Side-chain swaps in a minibinder designed against BstYI

Target sequence: MRAAYEYSHLGGSEILRSRFPEIDAAIQDVITGIGSDFRTKRSAEKTMKGKMLFSPKAINAAFRAEFNARGFQELKRSVKPDVPGWDTSQLRPGNKQIDFARDRVLVEVQLGKYFAMFYDMAKLEYFYRQNEADVGVEIVPSHRLAAEMSSGVGRGEMLVTDIIGLQRQFPTFPVKVIFIEPD

Starting binder, 94 residues: MKYRLFLQVQKDKDDPDGLDGVMLILTDEDGNVYFSAKSSKDEDEPFLPDSVLFLDGDIVTVDEDTKVADILDKLKKAAEKNGIDLTLIGEQED

Backbone model:
């Protein structure tokens, strides 16, 4: 895979490069190091029947192996909702989980539906606000890669479109969005 | 304190009345996250029947039988009732 495009929200790219140069380099090495040999999923979708698609499962497994080898670890916390002035006694604790954490850098690889990309902003914001991170990284498919995956896979450009349209309302933390494509 | 709710309700491509997924994020005006939930039928887990949305005593549940129009109507009404600023997020499906 290659990093085709990037978007820097609130200085995310600049913070990563200047404060965490080794981690920034490691993330790029992971993206290039997994290669692009993942066109292994035969589609059963009505509009793409028989087409060979990129496998999100295979790509995610490759990312996990390469990130783990470079000292990135899962970050997970049990969180009970606490809304000031509301009775939250009926709400159960949930889990906030980040795929790959190293030092104060949190990385998500998101090859799922679009709502999962935007939901990652909430997870990253939570950990940023808990003083467990300084910068987030969201690795997403470009529209070109998404077009070669199942039709349910979100386009990374839509995440950036929504972040820009919110005009700093949310997220309120530094994040770098990296768009990946096959070589 | 004024809350913001970011919401996406994604339609099933094979069932125009059905849910493929739901996501919500409740924040304040500063972007602090107080509550967030998501559920999708494409996850390895079952569609979670207790994807509970708590809007100041208005509990909204989502399961595999919930219709898109019903969840949208319930969430819009609950947000209006509680003075919550609702924003719909993400791609439109035709």
């Amino acid at each position: 895979m290659r990093a085709a495009y990037e978007y820097s929200h609130l200085g995310g790219s600049e913070i990563l490069r200047s404060r965490f140069p080794e981690i920034d380099a490691a993330i790029q090495d992971v993206i290039t190091g997994i290669g692009s040999d993942f066109r292994t999923k035969r589609s059963a979708e009505k509009t793409m029947k028989g087409k060979m698609l990129f496998s999100p499962k295979a790509i995610n497994a490759a990312f996990r192996a390469e990130f783990n080898a470079r000292g990135f670890q899962e970050l997970k916390r049990s969180v009970k909702p606490d809304v000031p002035g509301w009775d939250t006694s009926q709400l159960r604790p949930g889990n906030k989980q980040i795929d790959f954490a190293r030092d104060r850098v949190l990385v998500e690889v998101q090859l799922g539906k679009y709502f999962a990309m935007f939901y990652d902003m909430a997870k990253l914001e939570y950990f940023y606000r808990q003083n467990e991170a300084d910068v987030g990284v969201e690795i997403v498919p470009s529209h070109r890669l998404a077009a070669e995956m199942s039709s349910g896979v979100g386009r990374g450009e839509m995440l950036v479109t929504d972040i820009i349209g919110l005009q700093r309302q949310f997220p309120t933390f530094p994040v770098k969005v990296i768009f990946i494509e096959p070589d | 304190m004024k809350y913001r709710l970011f919401l996406q309700v994604q339609k099933d491509k094979d069932d125009p009345d059905g849910l493929d997924g739901v996501m919500l994020i409740l924040t304040d005006e500063d972007g602090n996250v107080y509550f967030s939930a998501k559920s999708s039928k494409d996850e390895d887990e079952p569609f979670l029947p207790d994807s509970v949305l708590f809007l100041d005593g208005d509990i909204v549940t989502v399961d595999e039988d919930t219709k898109v129009a019903d969840i949208l109507d319930k969430l819009k009404k609950a947000a209006e009732k509680n003075g919550i600023d609702l924003t719909l997020i993400g791609e439109q499906e035709d």

The target was BstYI from Chloroflexota, possibly just one domain of it. Its site included a helical face bearing Phe115, Phe118, Tyr119 and Leu166, with Lys113, Gln169 and Phe170 on nearby loops, and another loop bearing Pro81, Val83, Pro84, Trp86 and Leu91. The binder met these mainly with its beta strands. Every structure and outcome here came from prediction, and none from the bench. Swaps were always in the binder, and each variant was built on and compared with the best design so far, which I call the template.

The first variant had glutamine in place of Met23, aspartate in place of Leu26 and isoleucine in place of Phe54. On the target, Met23 had rested against Phe115, Phe118 and Tyr119, Leu26 against Val83 and Trp86, and Phe54 against Trp86, Asp87 and Leu91. The computed result was far weaker binding, with no reliable placement of the binder. Putting polar groups against both greasy patches was a plausible cause, since burying them costs hydration, though the swaps could not be judged separately.

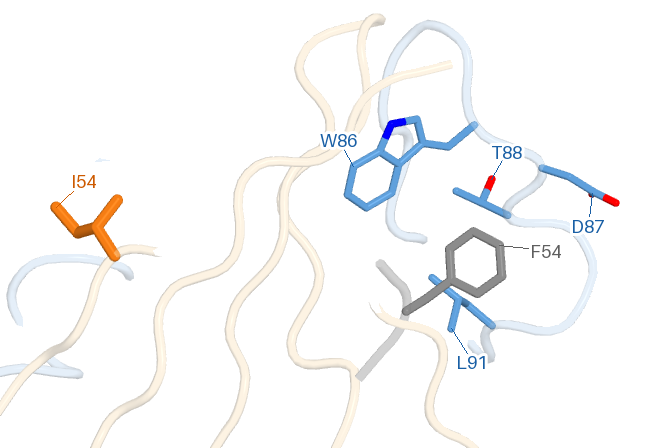
Isoleucine in place of Phe54, overlaid on the earlier pose near target Trp86, Asp87 and Leu91, with the old side chain gray, the new one orange and target residues blue. In every panel, a dashed line is a polar contact in that particular model; some don't hold up in repeat predictions, and the text doesn't count them.

Next came leucine in place of Tyr3 and tyrosine in place of Ser36. Tyr3 had lain against the target's Val83 and Trp86 and hydrogen bonded to the Pro84 backbone, while Ser36 had hydrogen bonded to target Lys96 and Tyr119. Compared with the template, this pair produced much looser predicted binding, and the binder's position became uncertain. Leucine has no side-chain hydroxyl to offer, and a tyrosine ring may have been too big for the serine's space.

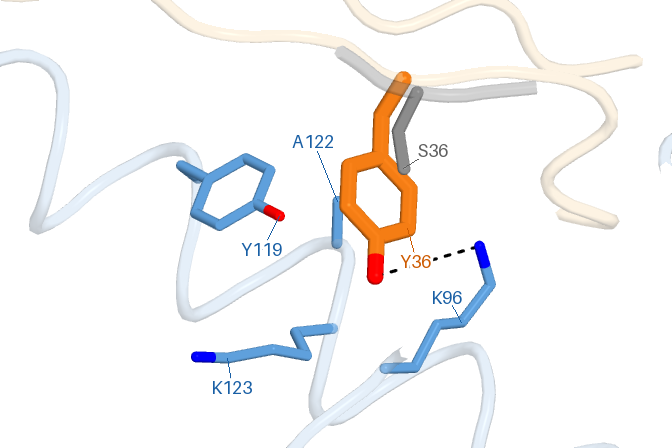
Tyrosine in place of Ser36, with target Lys96, Tyr119, Ala122 and Lys123.

Another variant put tryptophan in place of both Phe35, which had touched target Pro81 and Leu91, and Ile89, which had touched target Tyr114, Phe118 and Leu166. Once these swaps were made, the binder was expected to grip far more loosely than the template. No trustworthy complex emerged. Both positions stayed hydrophobic, so I suspected crowding at one or both.

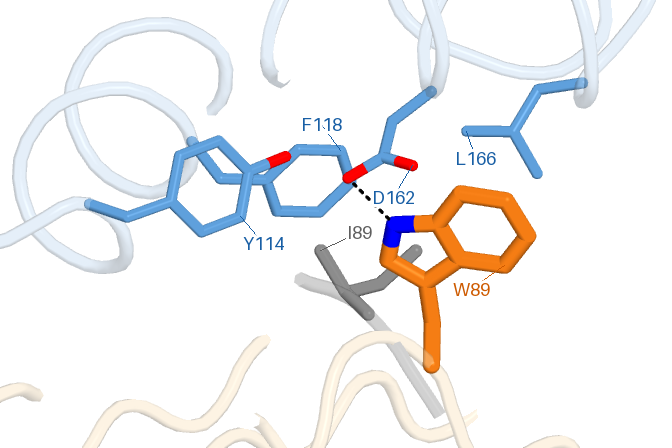
Tryptophan in place of Ile89, among target Tyr114, Phe118, Asp162 and Leu166.

Tyrosine in place of Phe35 was then tried alone, on the same third-strand position facing target Pro81 and Leu91. My read of the prediction was a gain in affinity, and this became the template. The ring kept both partners. Elsewhere, binder Lys13 gained a salt bridge to target Glu45, and binder Phe54 lost touch with target Trp86. The added hydroxyl had no evident partner, so the local contacts did not explain the gain.

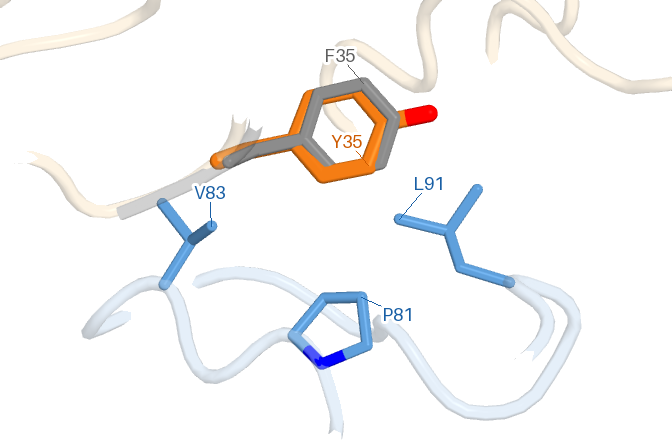
Tyrosine in place of Phe35, beside target Pro81, Val83 and Leu91.

The following variant had proline in place of Leu55, a fourth-strand residue that leaned on the target's Trp86. Relative to the template, predicted affinity decreased. Proline still reached Trp86, but it lacks a backbone NH and restricts the chain's angles, so it probably suited the strand less well than leucine.

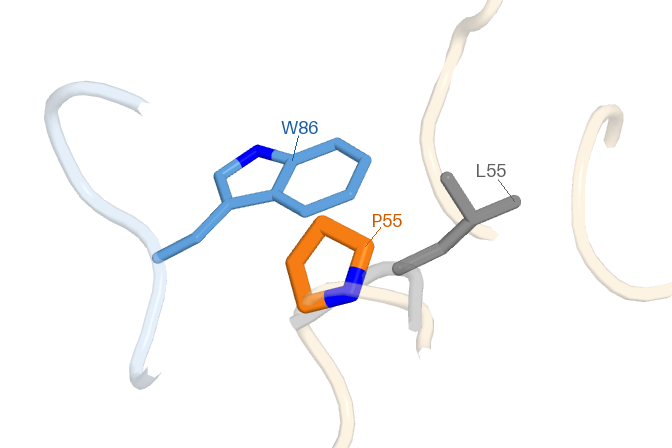
Proline in place of Leu55, next to target Trp86.

Then came tyrosine in place of Phe6, glutamine in place of Asn32 and threonine in place of Ser51. Phe6 had nestled against target Phe118, Leu166 and Phe170, Asn32 had hydrogen bonded to target Arg129, and Ser51 had only grazed target Leu91. Binding was computed to be tighter, and all three swaps were carried forward. Tyr6 kept the hydrophobic contacts and added a hydrogen bond to target Gln169, as did binder Arg4, while binder Phe54 returned to target Trp86. Gln32 touched Arg129 without the hydrogen bond, and Thr51 remained marginal. Tyrosine seemed well suited to a greasy patch with a polar rim, but its share of the gain was not isolated.

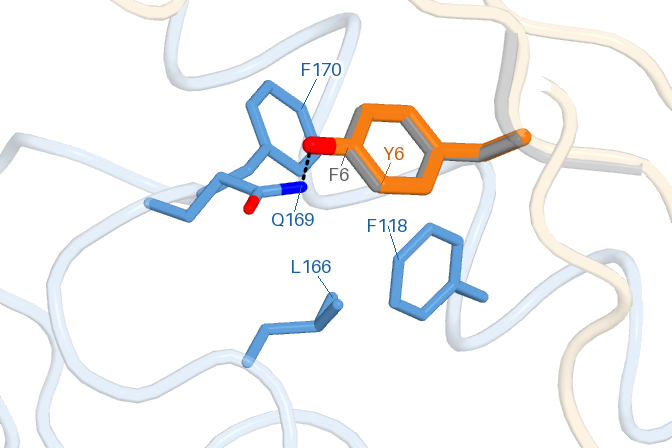
Tyrosine in place of Phe6, with target Phe118, Leu166, Gln169 and Phe170.

The next variant used alanine in place of Ile25 and asparagine in place of Glu93. Ile25, on the second strand, had contacted target Phe118, Tyr119, Ala122 and Phe170, whereas Glu93 had no lasting partner. Set against the template, these swaps gave about equivalent predicted binding and were not kept. Ala25 only brushed Ala122, and Asn93 stayed free. Binder Ser36 gained a backbone hydrogen bond to target Lys96, and binder Ile89 reached target Asp162. These may have compensated, or Ile25 may have mattered less than its central position suggested.

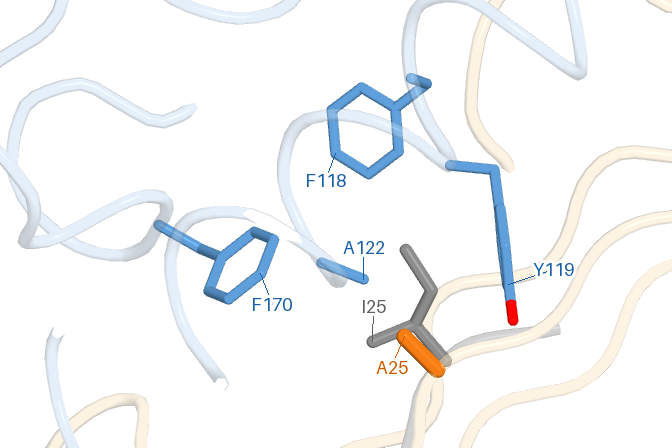
Alanine in place of Ile25, facing target Phe118, Tyr119, Ala122 and Phe170.

After that came arginine in place of Gly31, tyrosine in place of Glu43 and glutamine in place of Asp50. Gly31 had sat in a loop skimming the target around Arg129 and Phe170, Glu43 had formed a salt bridge with the target's Lys41, and Asp50 had no steady contact in this template. With these swaps made, the modelled grip was far looser. Yet Arg31 hydrogen bonded with target Arg129 and Gln169 and lay against Phe170 and Thr172. Tyr43 lost the salt bridge, Gln50 hardly reached target Arg92, and binder Ile25 left target Tyr119. The lost charge pair or strain from replacing a loop glycine might have outweighed the added contacts.

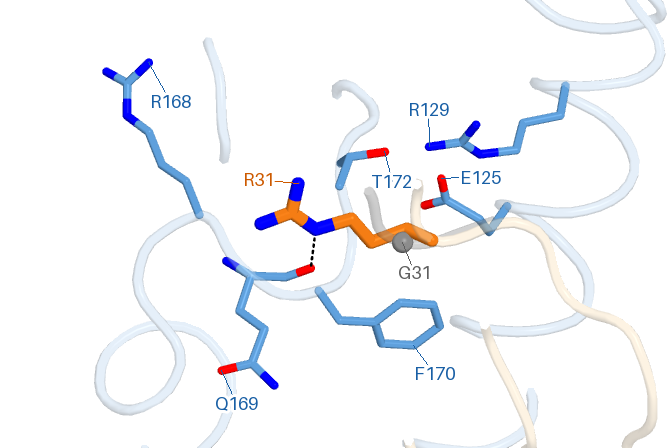
Arginine in place of Gly31, near target Glu125, Arg129, Gln169, Phe170 and Thr172.

Lysine in place of Leu24 was combined with isoleucine in place of Ser40 and glutamine in place of Glu91. Ser40 had rested on target Phe115, while Leu24 and Glu91 had only glancing contact with target Tyr119 and Met158, respectively. I read the prediction as a large loss in affinity, with no dependable binding pose. Leu24 may have supported the binder's own fold, or isoleucine may have crowded Phe115; the variant could not distinguish these.

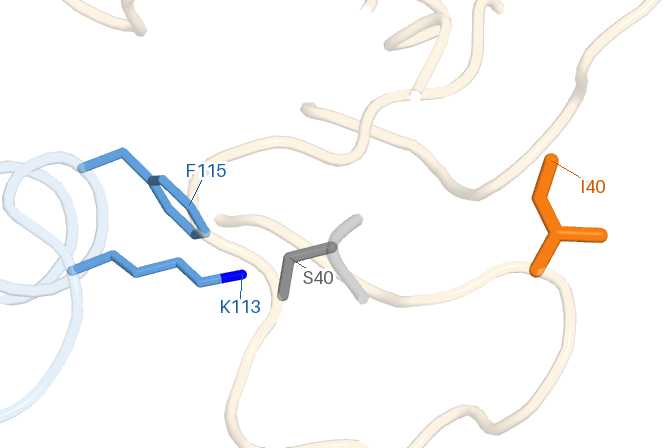
Isoleucine in place of Ser40, overlaid on the earlier pose by target Lys113 and Phe115.

A single swap followed, histidine in place of Tyr34, whose ring had covered the target's Val83 and Pro84. Predicted affinity was maintained near the template's level, and the template stood. Histidine kept both contacts and added a hydrogen bond to the backbone of target Asp82, while binder Arg4 lost its bond to target Gln169. A smaller ring apparently covered this spot adequately.

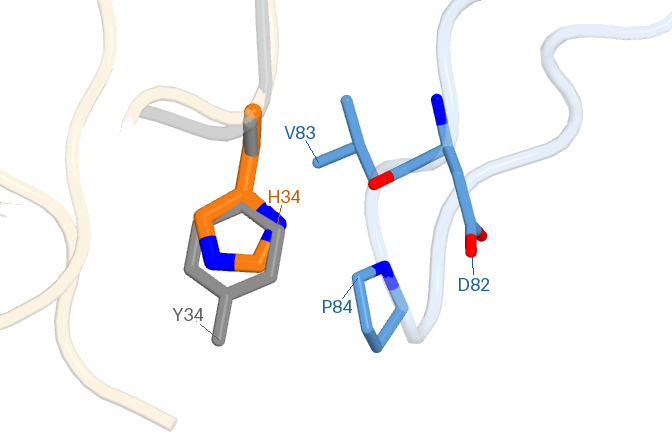
Histidine in place of Tyr34, alongside target Asp82, Val83 and Pro84.

Methionine in place of Gln10 changed a first-strand residue that had touched target Phe115. Computed binding was essentially unaltered, so the swap was left out. Methionine touched the same ring, and binder Asp20 stopped packing against target Lys113. Extra hydrophobicity seemed to buy little here.

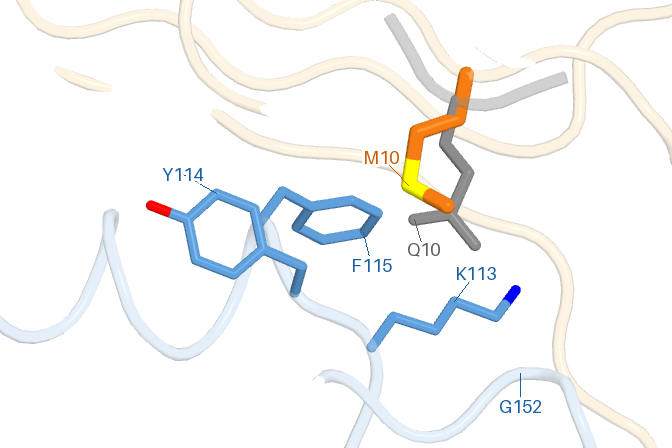
Methionine in place of Gln10, near target Lys113, Tyr114 and Phe115.

The next variant had leucine in place of Tyr34, again over target Val83 and Pro84, and asparagine in place of Asp56, a loop residue against target Trp86. In the prediction, the pair produced binding comparable to the template's, and neither was adopted. Both new side chains kept the old contacts. Together with the histidine result, this suggested that position 34 could do its packing without being aromatic.

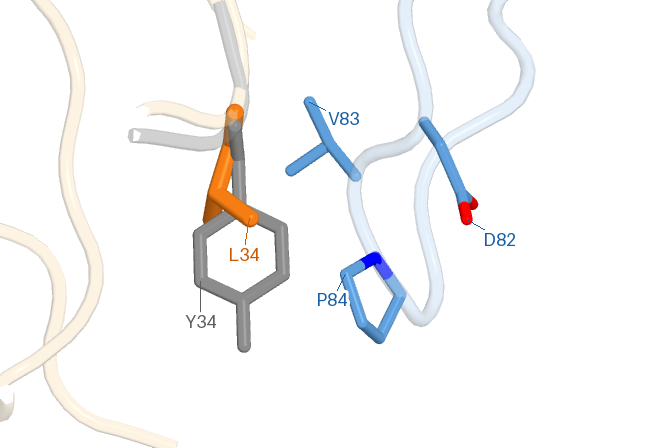
Leucine in place of Tyr34, with target Asp82, Val83 and Pro84.

Valine in place of Thr27 was paired with aspartate in place of Ser40. The old residues had touched target Phe170 and Phe115, respectively. Once these swaps were in, the binder was predicted to hold on more loosely than the template. Both contacts survived, and Asp40 even gained a salt bridge to target Lys113. However, binder Arg4 stopped packing on target Gln169, and binder Tyr6 lost its hydrogen bond there. That loss, or a charge beside the Phe115 ring, might have cost more than the salt bridge returned.

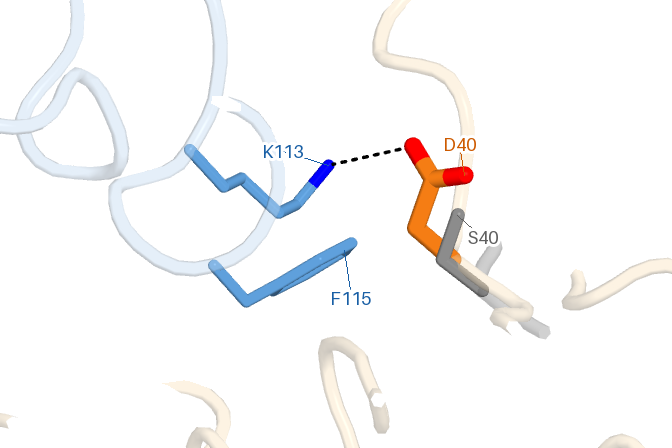
Aspartate in place of Ser40, beside target Lys113 and Phe115.

Then came methionine in place of Tyr3, tyrosine in place of Thr27 and tryptophan in place of the binder's Lys41. Tyr3 had engaged target Val83, Pro84 and Trp86, Thr27 had met target Phe170, and Lys41 had made a backbone hydrogen bond to target Lys113. My reading of the model was a steep drop in affinity, and the binder could not be placed with confidence. As with the earlier leucine, removing Tyr3 accompanied a large predicted loss, though the two bulky additions could also have been responsible.

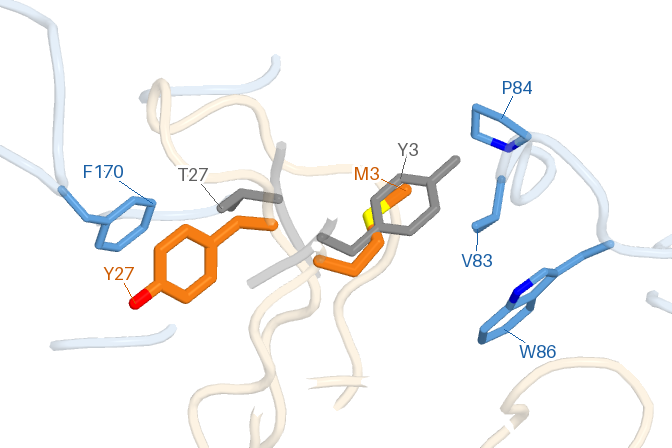
Methionine in place of Tyr3 and tyrosine in place of Thr27, with target Val83, Pro84, Trp86 and Phe170.

Another variant carried threonine in place of Gln8 and isoleucine in place of Leu48. Gln8 had lain against target Tyr114 and Phe115 and hydrogen bonded to the latter's backbone; Leu48, in a loop, had no regular target contact. Predicted affinity increased over the template, and both swaps were kept. Thr8 retained only the packing on Phe115, and Ile48 stayed off the target. Binder Lys38 reached target Ala116, while binder Gly90 lost its backbone hydrogen bond to target Asp162. The contacts offered no clear explanation, although threonine's preference for beta strands may have helped.

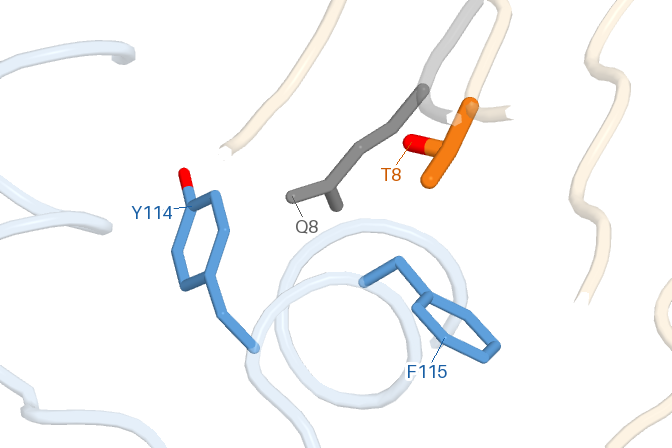
Threonine in place of Gln8, next to target Tyr114 and Phe115.

Phenylalanine in place of Tyr6 was then tried with methionine in place of Thr8. Tyr6 had packed against target Phe118, Leu166 and Phe170 and bonded to Gln169, and Thr8 had touched target Phe115. The computed outcome was much weaker binding, without a credible pose. Earlier templates had docked with Phe6, so the missing hydroxyl seemed an incomplete explanation; methionine, or the combination, may have disturbed the fit.

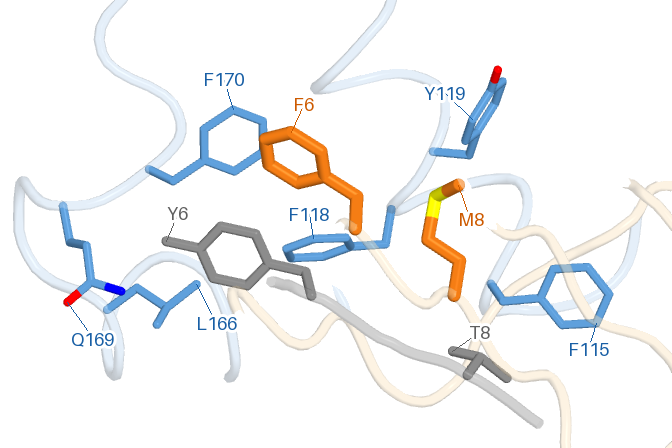
Phenylalanine in place of Tyr6 and methionine in place of Thr8, overlaid on the earlier pose near target Phe115, Phe118, Leu166, Gln169 and Phe170.

The best design overall carried Tyr6, Thr8, Gln32, Tyr35, Ile48 and Thr51. It had a confidently modelled interface and was predicted to bind far better than the starting binder.

Final sequence: MKYRLYLTVQKDKDDPDGLDGVMLILTDEDGQVYYSAKSSKDEDEPFIPDTVLFLDGDIVTVDEDTKVADILDKLKKAAEKNGIDLTLIGEQED

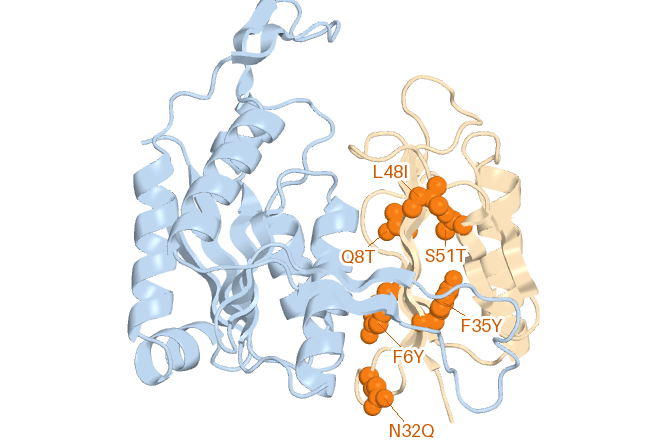
The whole final complex, with the target pale blue, the binder pale orange and side chains that differ from the start as orange spheres.

Taken together, the predictions favored covering both of the target's hydrophobic patches with closely fitting side chains. On the helical face, that meant binder Met23 and Ile89 against target Phe118 and its neighbors, threonine at 8 beside target Phe115, and tyrosine at 6 reaching target Gln169. On the loop around target Trp86, it meant binder Tyr3, Leu26 and Leu55, with Tyr35 and Phe54 against target Leu91. Small polar residues were favored at binder positions 27, 36 and 40, while positions 10, 25 and 34 tolerated the alternatives tried.

The predictions argued against proline at 55 and, less certainly because the swaps came in groups, against polar residues at 23 and 26, removal of Tyr3, and added bulk at 27, 31, 36 or 89. An extra hydrogen bond or salt bridge was no guarantee of better predicted binding. The modelled gains came with modest swaps that kept both patches covered.